Mutating a minibinder against a Geobacter hemerythrin-like protein

The target is a hemerythrin-like domain-containing protein from an unclassified Geobacter.

Target sequence: MPLFNWKEEYSVHIEELDHHHKKFMDILNALYDDCFERDKDLSVGHKIDELIAYTKYHFVAEENFMRYVGYGQISDHLEKHEQFARKLMELKQTSNGNQLELTQELIICLGTWLLQHILEEDKRY

Starting binder sequence: DEIIADMIKDILKAMDSNDKGALKLVKKLLKYLDEAEDDDDDDRDLIKFYKRVLIWLLFIYLRKNQ

Predicted structure:
């Protein structure tokens, strides 16, 4: 039933970062499940706030790790982080609108980012 | 990848406006994703995610229009 299932191949071999990625999957799966409940009040604004805060926390952890290992392309990675954060802020600004449509956009945005993010990190390690 | 995400966004807008073309766009993108999945590349999980999302959006669209 969940939209994402954790696979061992998603591991970046850093326990803290793996924990963050699993948390994003949990949030995504919960959003997806909420869309199937007819009586569920989809209040997406609070969930976007939680995501924004957790995303910034996760990005700090990744940036610290990249600096620790001397990763040379950190500026490109930071730019991708800012793009995702900007998308979340845009969705937040429209969070009083159609809650189902906003939830759908959030699921697509988060899922796309998360999978590309994991695959990109696997490639660099 | 960004192209596929943009196509899905267009499908969402068509579905919100109850555009009958939305169903045609879903079918076209599903066929494209089936052909892309046959390639043995790193995008396989992302393609599977998009296929599940499109099927899910189709179910919601059909329910909404009953």
């Amino acid at each position: 039933m969940p939209l994402f299932n954790w696979k061992e191949e998603y591991s970046v071999h850093i326990e803290e970062l793996d924990h963050h990625h699993k948390k994003f999957m949990d949030i995504l799966n919960a959003l997806y499940d909420d869309c199937f409940e007819r009586d569920k009040d989809l209040s997406v604004g609070h969930k976007i706030d939680e995501l924004i805060a957790y995303t910034k926390y996760h990005f700090v952890a990744e940036e610290n790790f990249m600096r620790y290992v001397g990763y040379g392309q950190i500026s490109d990675h930071l730019e991708k982080h800012e793009q995702f954060a900007r998308k979340l802020m845009e969705l937040k600004q429209t969070s009083n609108g159609n809650q189902l449509e906003l939830t759908q956009e959030l699921i697509i945005c988060l899922g796309t980012w998360l999978l590309q993010h994991i695959l990109e990190e696997d490639k660099r390690y | 990848d960004e192209i596929i995400a943009d196509m899905i966004k267009d499908i969402l807008k068509a579905m919100d406006s109850n555009d009958k073309g939305a169903l045609k766009l879903v079918k076209k993108l599903l066929k494209y994703l089936d052909e892309a999945e046959d390639d043995d590349d790193d995008d396989r999980d992302l393609i599977k995610f998009y296929k599940r999302v499109l099927i899910w959006l189709l179910f919601i669209y059909l329910r909404k229009n009953q």

All structures and changes in binding described here are computed predictions, and none has been confirmed by measurement.

Problem: The starting design is our first reference. In its third helix, L46 rests against the target's L115 and Q116. What does L46T do to the predicted strength of the complex?

Solution: It weakens it, and the mutation is dropped. The variant has no reliable placement on the target, so its contacts cannot be read. Threonine is shorter, more polar and less suited to a helix than leucine, and probably covers the target's L115 poorly.

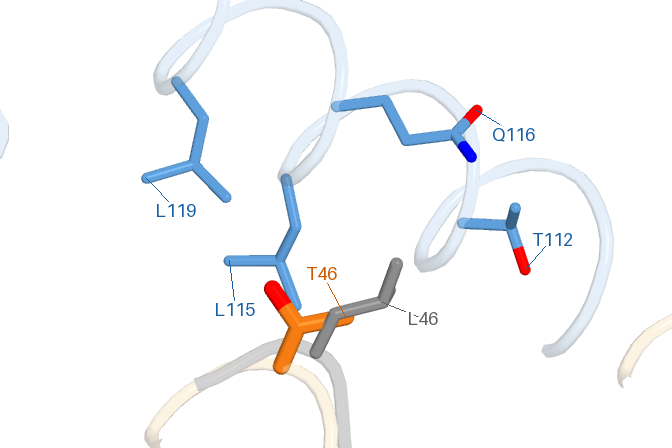
L46T, laid onto the earlier design's pose near target L115 and Q116, with the old side chain gray, the new one orange and target residues blue. Dashes in these pictures mark polar contacts in a single prediction; a bond that most other predictions lack is treated as absent in the text.

Problem: In the binder's first helix, D16 lies against the target's E101, which is also negatively charged. Is D16Y expected to increase the affinity of the binder for the target?

Solution: Yes, a large increase is expected, and this variant becomes the reference. Y16 lies against the target's N98 and E101 and hydrogen bonds to Q104 and the backbone of E101. Nearby, binder K9 now meets target I108, and binder L12 meets target E101. The likely benefit is twofold: a charge repulsion disappears, and a broad ring with a hydroxyl group arrives on a polar surface that can use both.

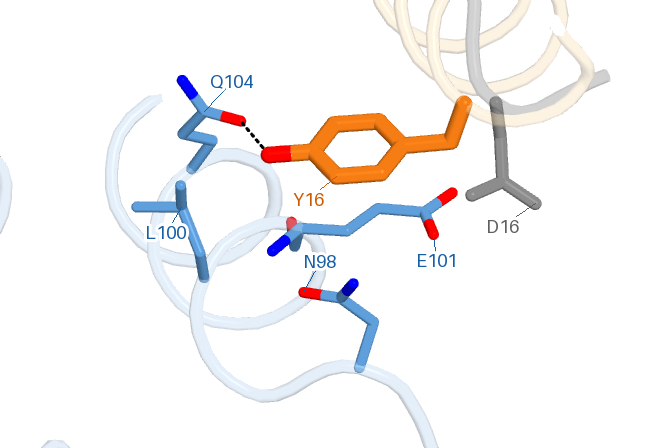
D16Y beside target N98, L100, E101 and Q104.

Problem: Take the binder's new Y16, with its contacts to target N98, E101 and Q104, and its L46, which touches target L115. Which direction does predicted binding move with Y16V and L46Y together?

Solution: Sharply downward, so neither is kept. No dependable model of the complex emerges. Valine lacks the reach and hydroxyl of tyrosine at position 16, while a ring at position 46 may crowd the target. Either mutation, or both, could be responsible.

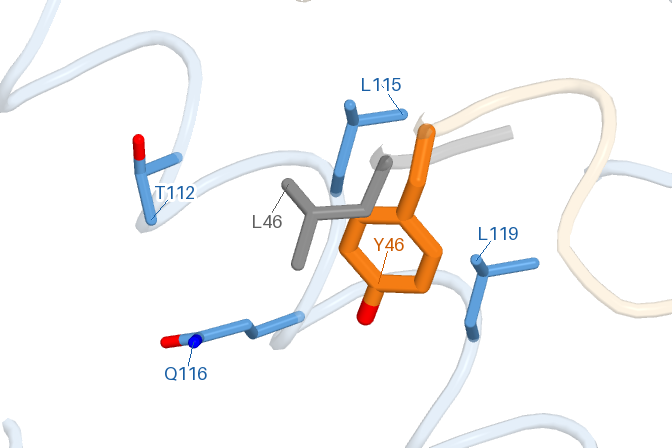
L46Y beside target T112, L115, Q116 and L119.

Problem: D1, at the binder's amino terminus, only grazes the target's Q116. Would D1N strengthen the modelled grip on the target?

Solution: No, it weakens the grip, and D1 stays. N1 makes no lasting contact. Binder L46 picks up target Q116, but binder L12 loses target E105, and binder Y16 loses its hydrogen bond to the backbone of target E101. A negative charge often stabilizes the start of a helix, so removing it may unsettle the first helix, though the local contacts offer no explanation.

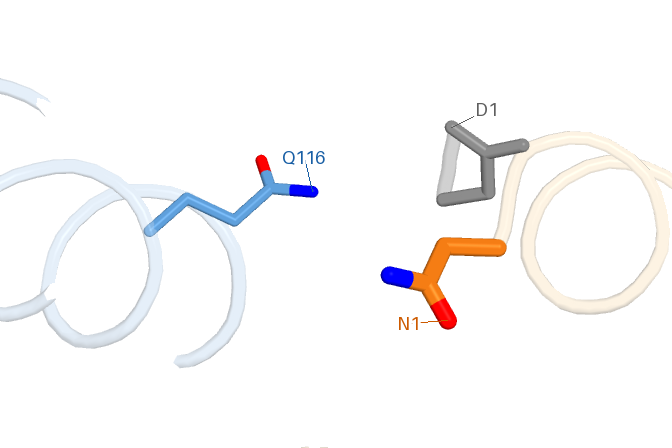
D1N near target Q116.

Problem: K9, in the binder's first helix, leans on the target's I108. Is it correct to say that the K9L variant outperforms the reference in predicted binding?

Solution: Incorrect; it underperforms by a wide margin and is set aside. L9 touches both E105 and I108 of the target, but binder L12 loses target E101 and binder Y16 loses target N98. In this setting, the local gain may come at the cost of seating farther along the helix.

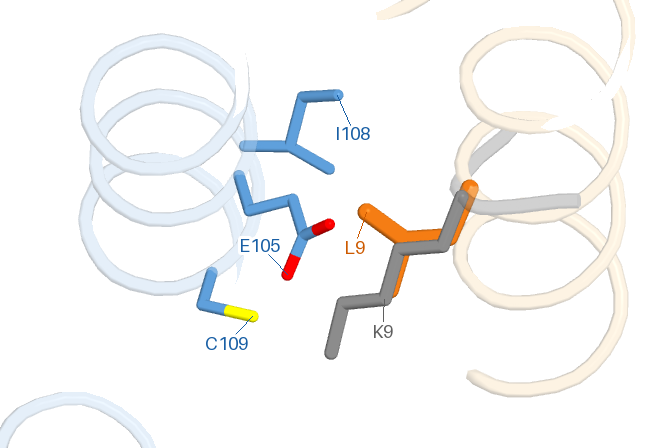
K9L beside target E105, I108 and C109.

Problem: I3, early in the binder's first helix, has no sustained contact with the target. What does I3A do to the computed strength of the complex?

Solution: It strengthens it, giving us a new reference that carries D16Y and I3A. A3 also stays clear of the target. The gains appear in the third helix, where binder D45 settles against target Y10 and binder R52 hydrogen bonds to the backbone of target M1. The effect is presumably indirect: alanine favors helices and may let the binder's own helices sit together differently.

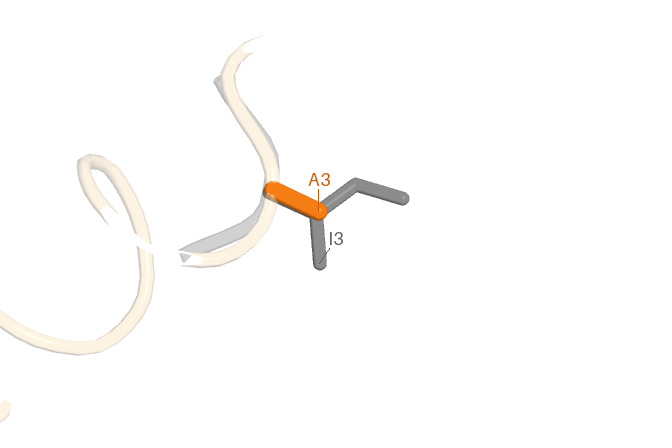
I3A, with no target residue close enough to be drawn.

Problem: L12, in the binder's first helix, nestles among the target's E101, Q104 and E105. Is L12M expected to increase affinity?

Solution: No; a large decrease is expected, and leucine stays. M12 keeps target Q104 and E105 but loses E101. Binder F49 gains target I108, while binder R52 gives up its bond to the backbone of target M1. Leucine's compact, branched shape seems to fit this spot better than a longer, more flexible chain.

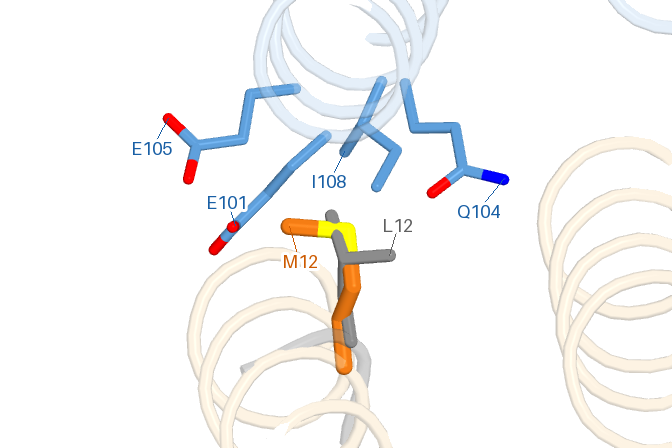
L12M among target E101, Q104, E105 and I108.

Problem: In the binder's third helix, V53 touches the target's I108 and F59 touches its F36. Which direction does predicted binding move with V53A and F59M?

Solution: Steeply downward, and both are discarded. Neither A53 nor M59 holds a contact with the target. Again binder F49 gains target I108, and binder R52 loses the backbone of target M1. The loss of nonpolar packing is the likely cause, but we cannot divide the blame between the two sites.

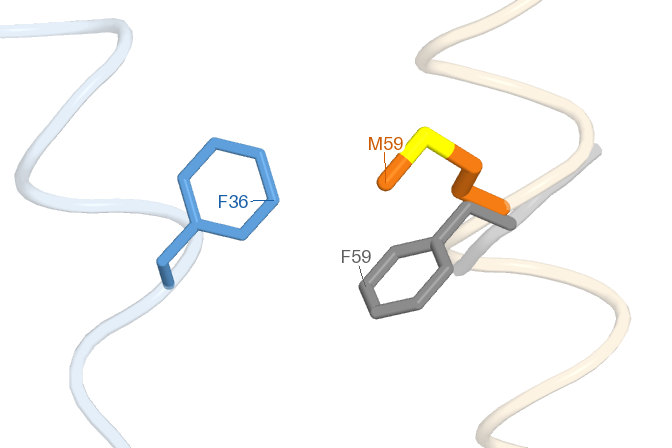
F59M near target F36.

Problem: Return to the binder's L12, among target E101, Q104 and E105, and add L62, a third-helix residue with no regular target contact. Would L12S with L62H strengthen the predicted grip?

Solution: No, the pair weakens it and is not kept. S12 trades leucine's packing for a hydrogen bond to target Q104, and H62 stays off the target. Binder Y16 switches its hydrogen bond from target Q104 to N98, and binder E2 loses a salt bridge to target K87. Binder I60 gains target L100, and binder R63 bonds to the backbone of target F36. These gains apparently do not replace leucine's fit, although L62H may share in the loss.

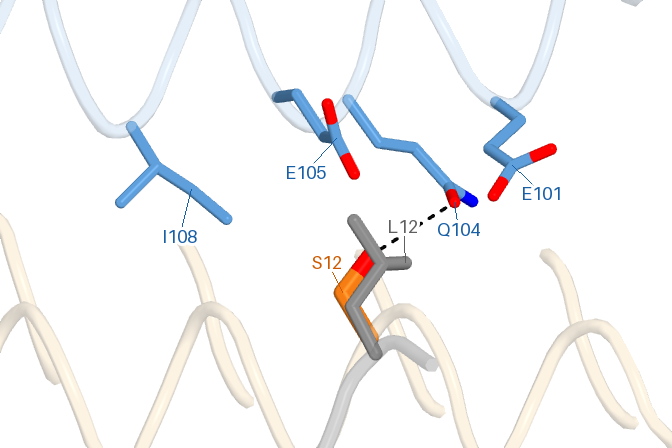
L12S among target E101, Q104, E105 and I108.

Problem: R52, in the binder's third helix, lies against the target's L3 and hydrogen bonds to the backbone of M1, P2 and L3. Is it correct to say that the R52M variant outperforms the reference in modelled binding?

Solution: Incorrect; it underperforms, so arginine remains. M52 preserves the contact with target L3 but none of the hydrogen bonds. Methionine can imitate arginine's nonpolar stem, yet has nothing to donate to backbone carbonyls. The charged tip therefore appears to matter in holding the target's amino-terminal loop.

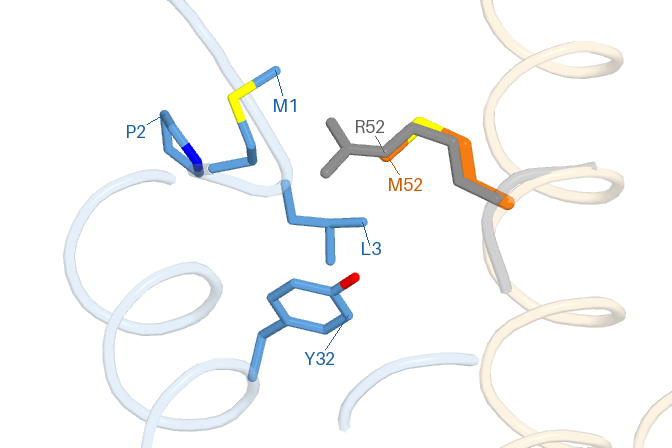
R52M beside target M1, P2, L3 and Y32.

Problem: A5, in the binder's first helix, just brushes the target's I108 and T112, while binder L46 rests on target L115. What do A5P and L46A together do to the predicted strength of the complex?

Solution: They weaken it greatly, and neither goes forward. The binder's position on the target becomes uncertain. Proline has no backbone amide hydrogen and can distort a helix, while alanine removes most of the side chain covering target L115. Both are plausible causes, and this variant cannot separate them.

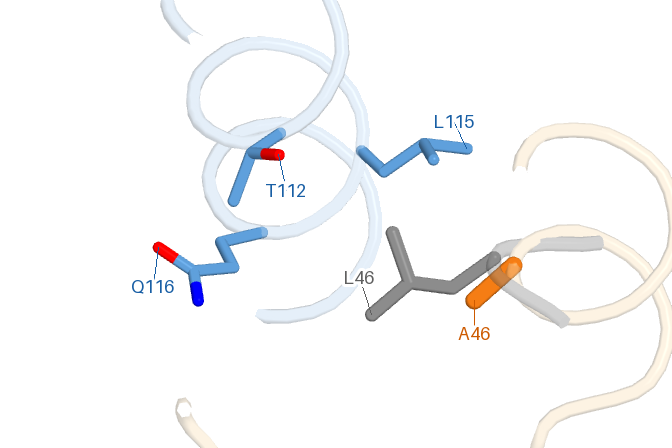
L46A near target T112, L115 and Q116.

Problem: In the present reference, binder Y16 lies against target N98 and E101 and hydrogen bonds to Q104. Is Y16L expected to increase affinity?

Solution: No; a large decrease is expected, and tyrosine stays. L16 touches only target E101. Binder E2 loses its salt bridge to target K87, and binder L12 and D45 lose their packing against target E101 and Y10, respectively. Leucine is uncharged too, so the earlier gain from D16Y probably owes much to the ring and hydroxyl, beyond simple relief of repulsion.

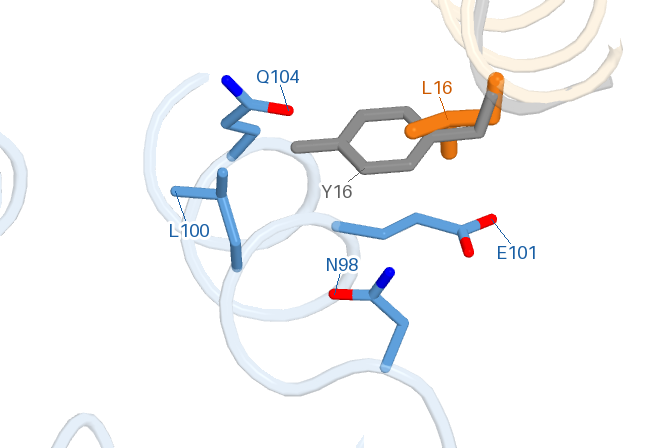
Y16L beside target N98, L100, E101 and Q104.

Problem: Binder K9 touches target I108 and sits near the similarly charged target K87. Binder D45, in the third helix, forms a salt bridge with target K7 and both touches and hydrogen bonds to target Y10, though the acidic target E9 is close. Which direction does predicted binding move with K9R and D45Y?

Solution: Far downward, and the reference stands. The variant yields no trustworthy bound arrangement. Arginine keeps a positive charge near target K87, and tyrosine cannot form the salt bridge with target K7. Losing that bridge is a reasonable suspect, but neither mutation is tested alone.

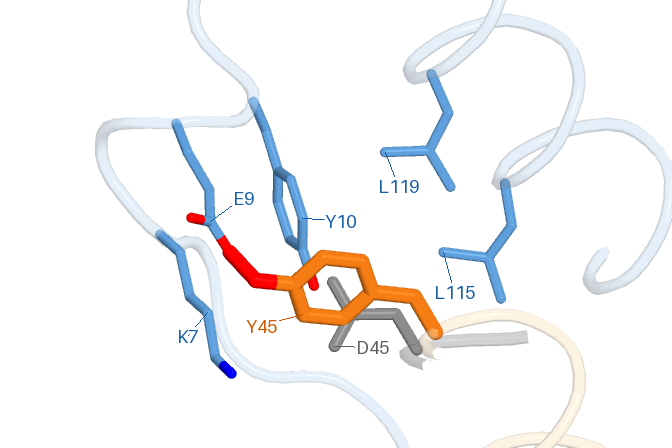
D45Y near target K7, E9, Y10, L115 and L119.

Problem: W56, in the binder's third helix, sits among the target's Y32, C35, F36, Q104 and I107. Binder K9 still lies on target I108, close to target K87. Would K9L with W56M strengthen the computed grip?

Solution: Yes, it strengthens it greatly, and both mutations join D16Y and I3A in the reference. L9 spans target E105, I108 and C109, and M56 keeps all of tryptophan's partners. Binder R52 gains a hydrogen bond to target Y32, binder I60 meets target C35, and binder R63 bonds to the backbone of target F36, although binder E2 loses its salt bridge to target K87. Slimmer methionine may let the third helix settle closer. Recall that K9L alone fared badly, before I3A was present. Its effect may depend on its surroundings, and without W56M alone we can credit only the pair.

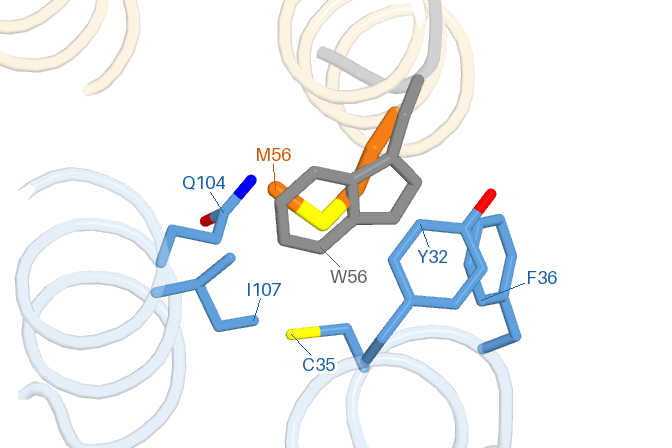
W56M among target Y32, C35, F36, Q104 and I107.

Problem: Farther along the third helix, binder I60 touches the target's C35 and Q104. Is it correct to say that the I60L variant outperforms the reference in predicted binding?

Solution: Incorrect; it underperforms badly, and isoleucine is retained. No convincing pose is found, so there are no new contacts to inspect. The two side chains are equal in size but branch at different carbons, which suggests that this site is sensitive to shape.

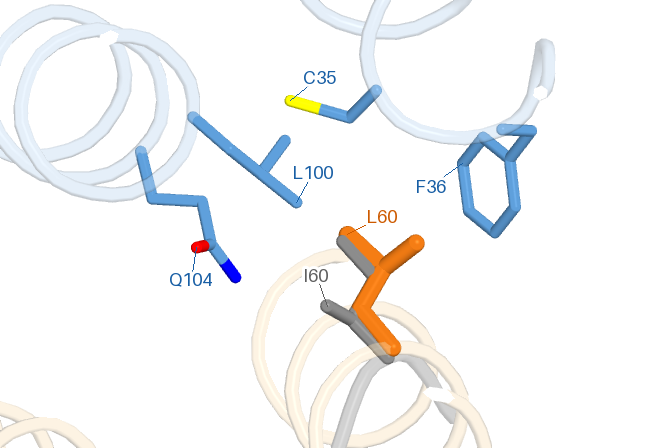
I60L, laid onto the earlier design's pose near target C35, F36, L100 and Q104.

Problem: Binder A5 still makes only glancing contact with target I108 and T112. What does A5E do to the modelled strength of the complex?

Solution: Nothing notable, so the reference is unchanged. E5 lies against target T112 and forms a salt bridge with target K87. An exposed salt bridge may only just repay the cost of displacing water and restraining flexible side chains.

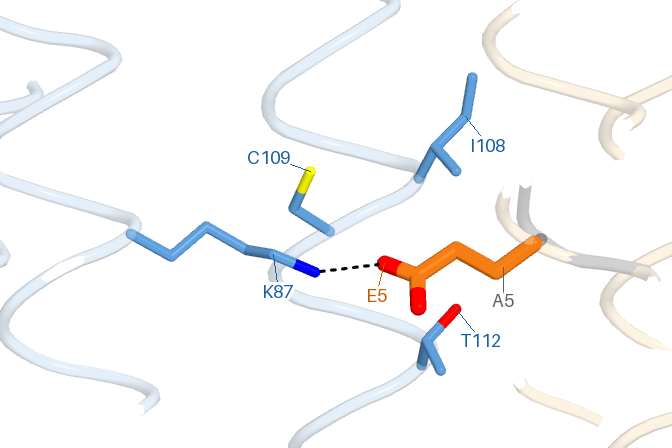
A5E beside target K87, I108, C109 and T112.

Problem: Now consider the same A5, by target I108 and T112, together with N18, a binder loop residue with no persistent target contact. Is A5E with N18D expected to increase affinity?

Solution: No; little change is expected, and neither is adopted. E5 touches target T112 without the salt bridge, D18 stays away from the target, and binder R52 loses its hydrogen bond to target Y32. A similar outcome with and without the bridge suggests that it contributes little.

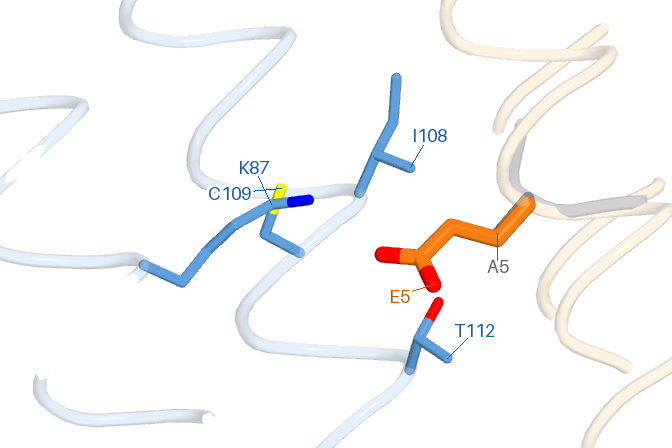
A5E, in the variant that also carries N18D, beside target K87, I108, C109 and T112.

The best design overall carries I3A, K9L, D16Y and W56M. It has a confidently modelled interface and is predicted to bind far better than the start.

Final binder sequence: DEAIADMILDILKAMYSNDKGALKLVKKLLKYLDEAEDDDDDDRDLIKFYKRVLIMLLFIYLRKNQ

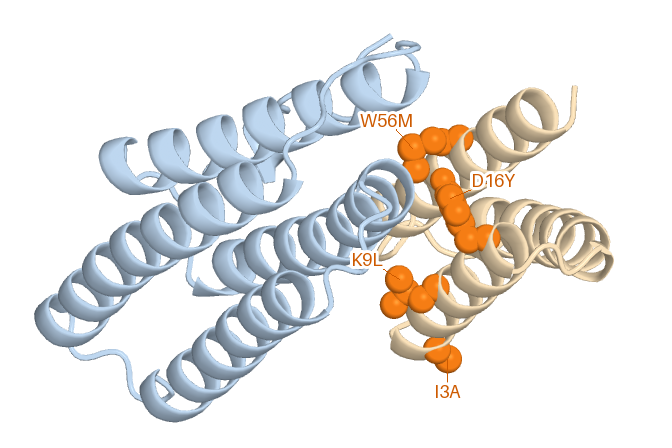
The final complex, with the target pale blue, the binder pale orange and the side chains that differ from the start as orange spheres.

What, then, does this target want? The predictions favor a nonpolar center supplied by the binder's first and third helices. Binder I8, L9 and V53 gather on target I108, L46 and F49 cover target L115, and M56, F59 and I60 meet the patch around target C35 and F36. Leucine at binder position 12 and isoleucine at 60 are preferred even over close relatives. Methionine at 56 and leucine at 9 are supported as a pair, alongside alanine at 3, which helps without touching the target.

Around that center, the predictions favor specific polar partners: tyrosine at binder position 16 for target N98, E101 and Q104, and arginine at 52 for the target's amino-terminal backbone. The final model also pairs binder D45 with target K7 and Y10, and binder Y50 with target T112, though neither is tested alone.

The predictions argue against an acid or a plain aliphatic side chain at binder position 16, replacing L46, removing the hydrogen-bond donors at 52, and swapping D1 for asparagine. Proline in the first helix and trimming V53 or F59 are suspect, on evidence from paired mutations only, and an added salt bridge from position 5 brings no predicted gain.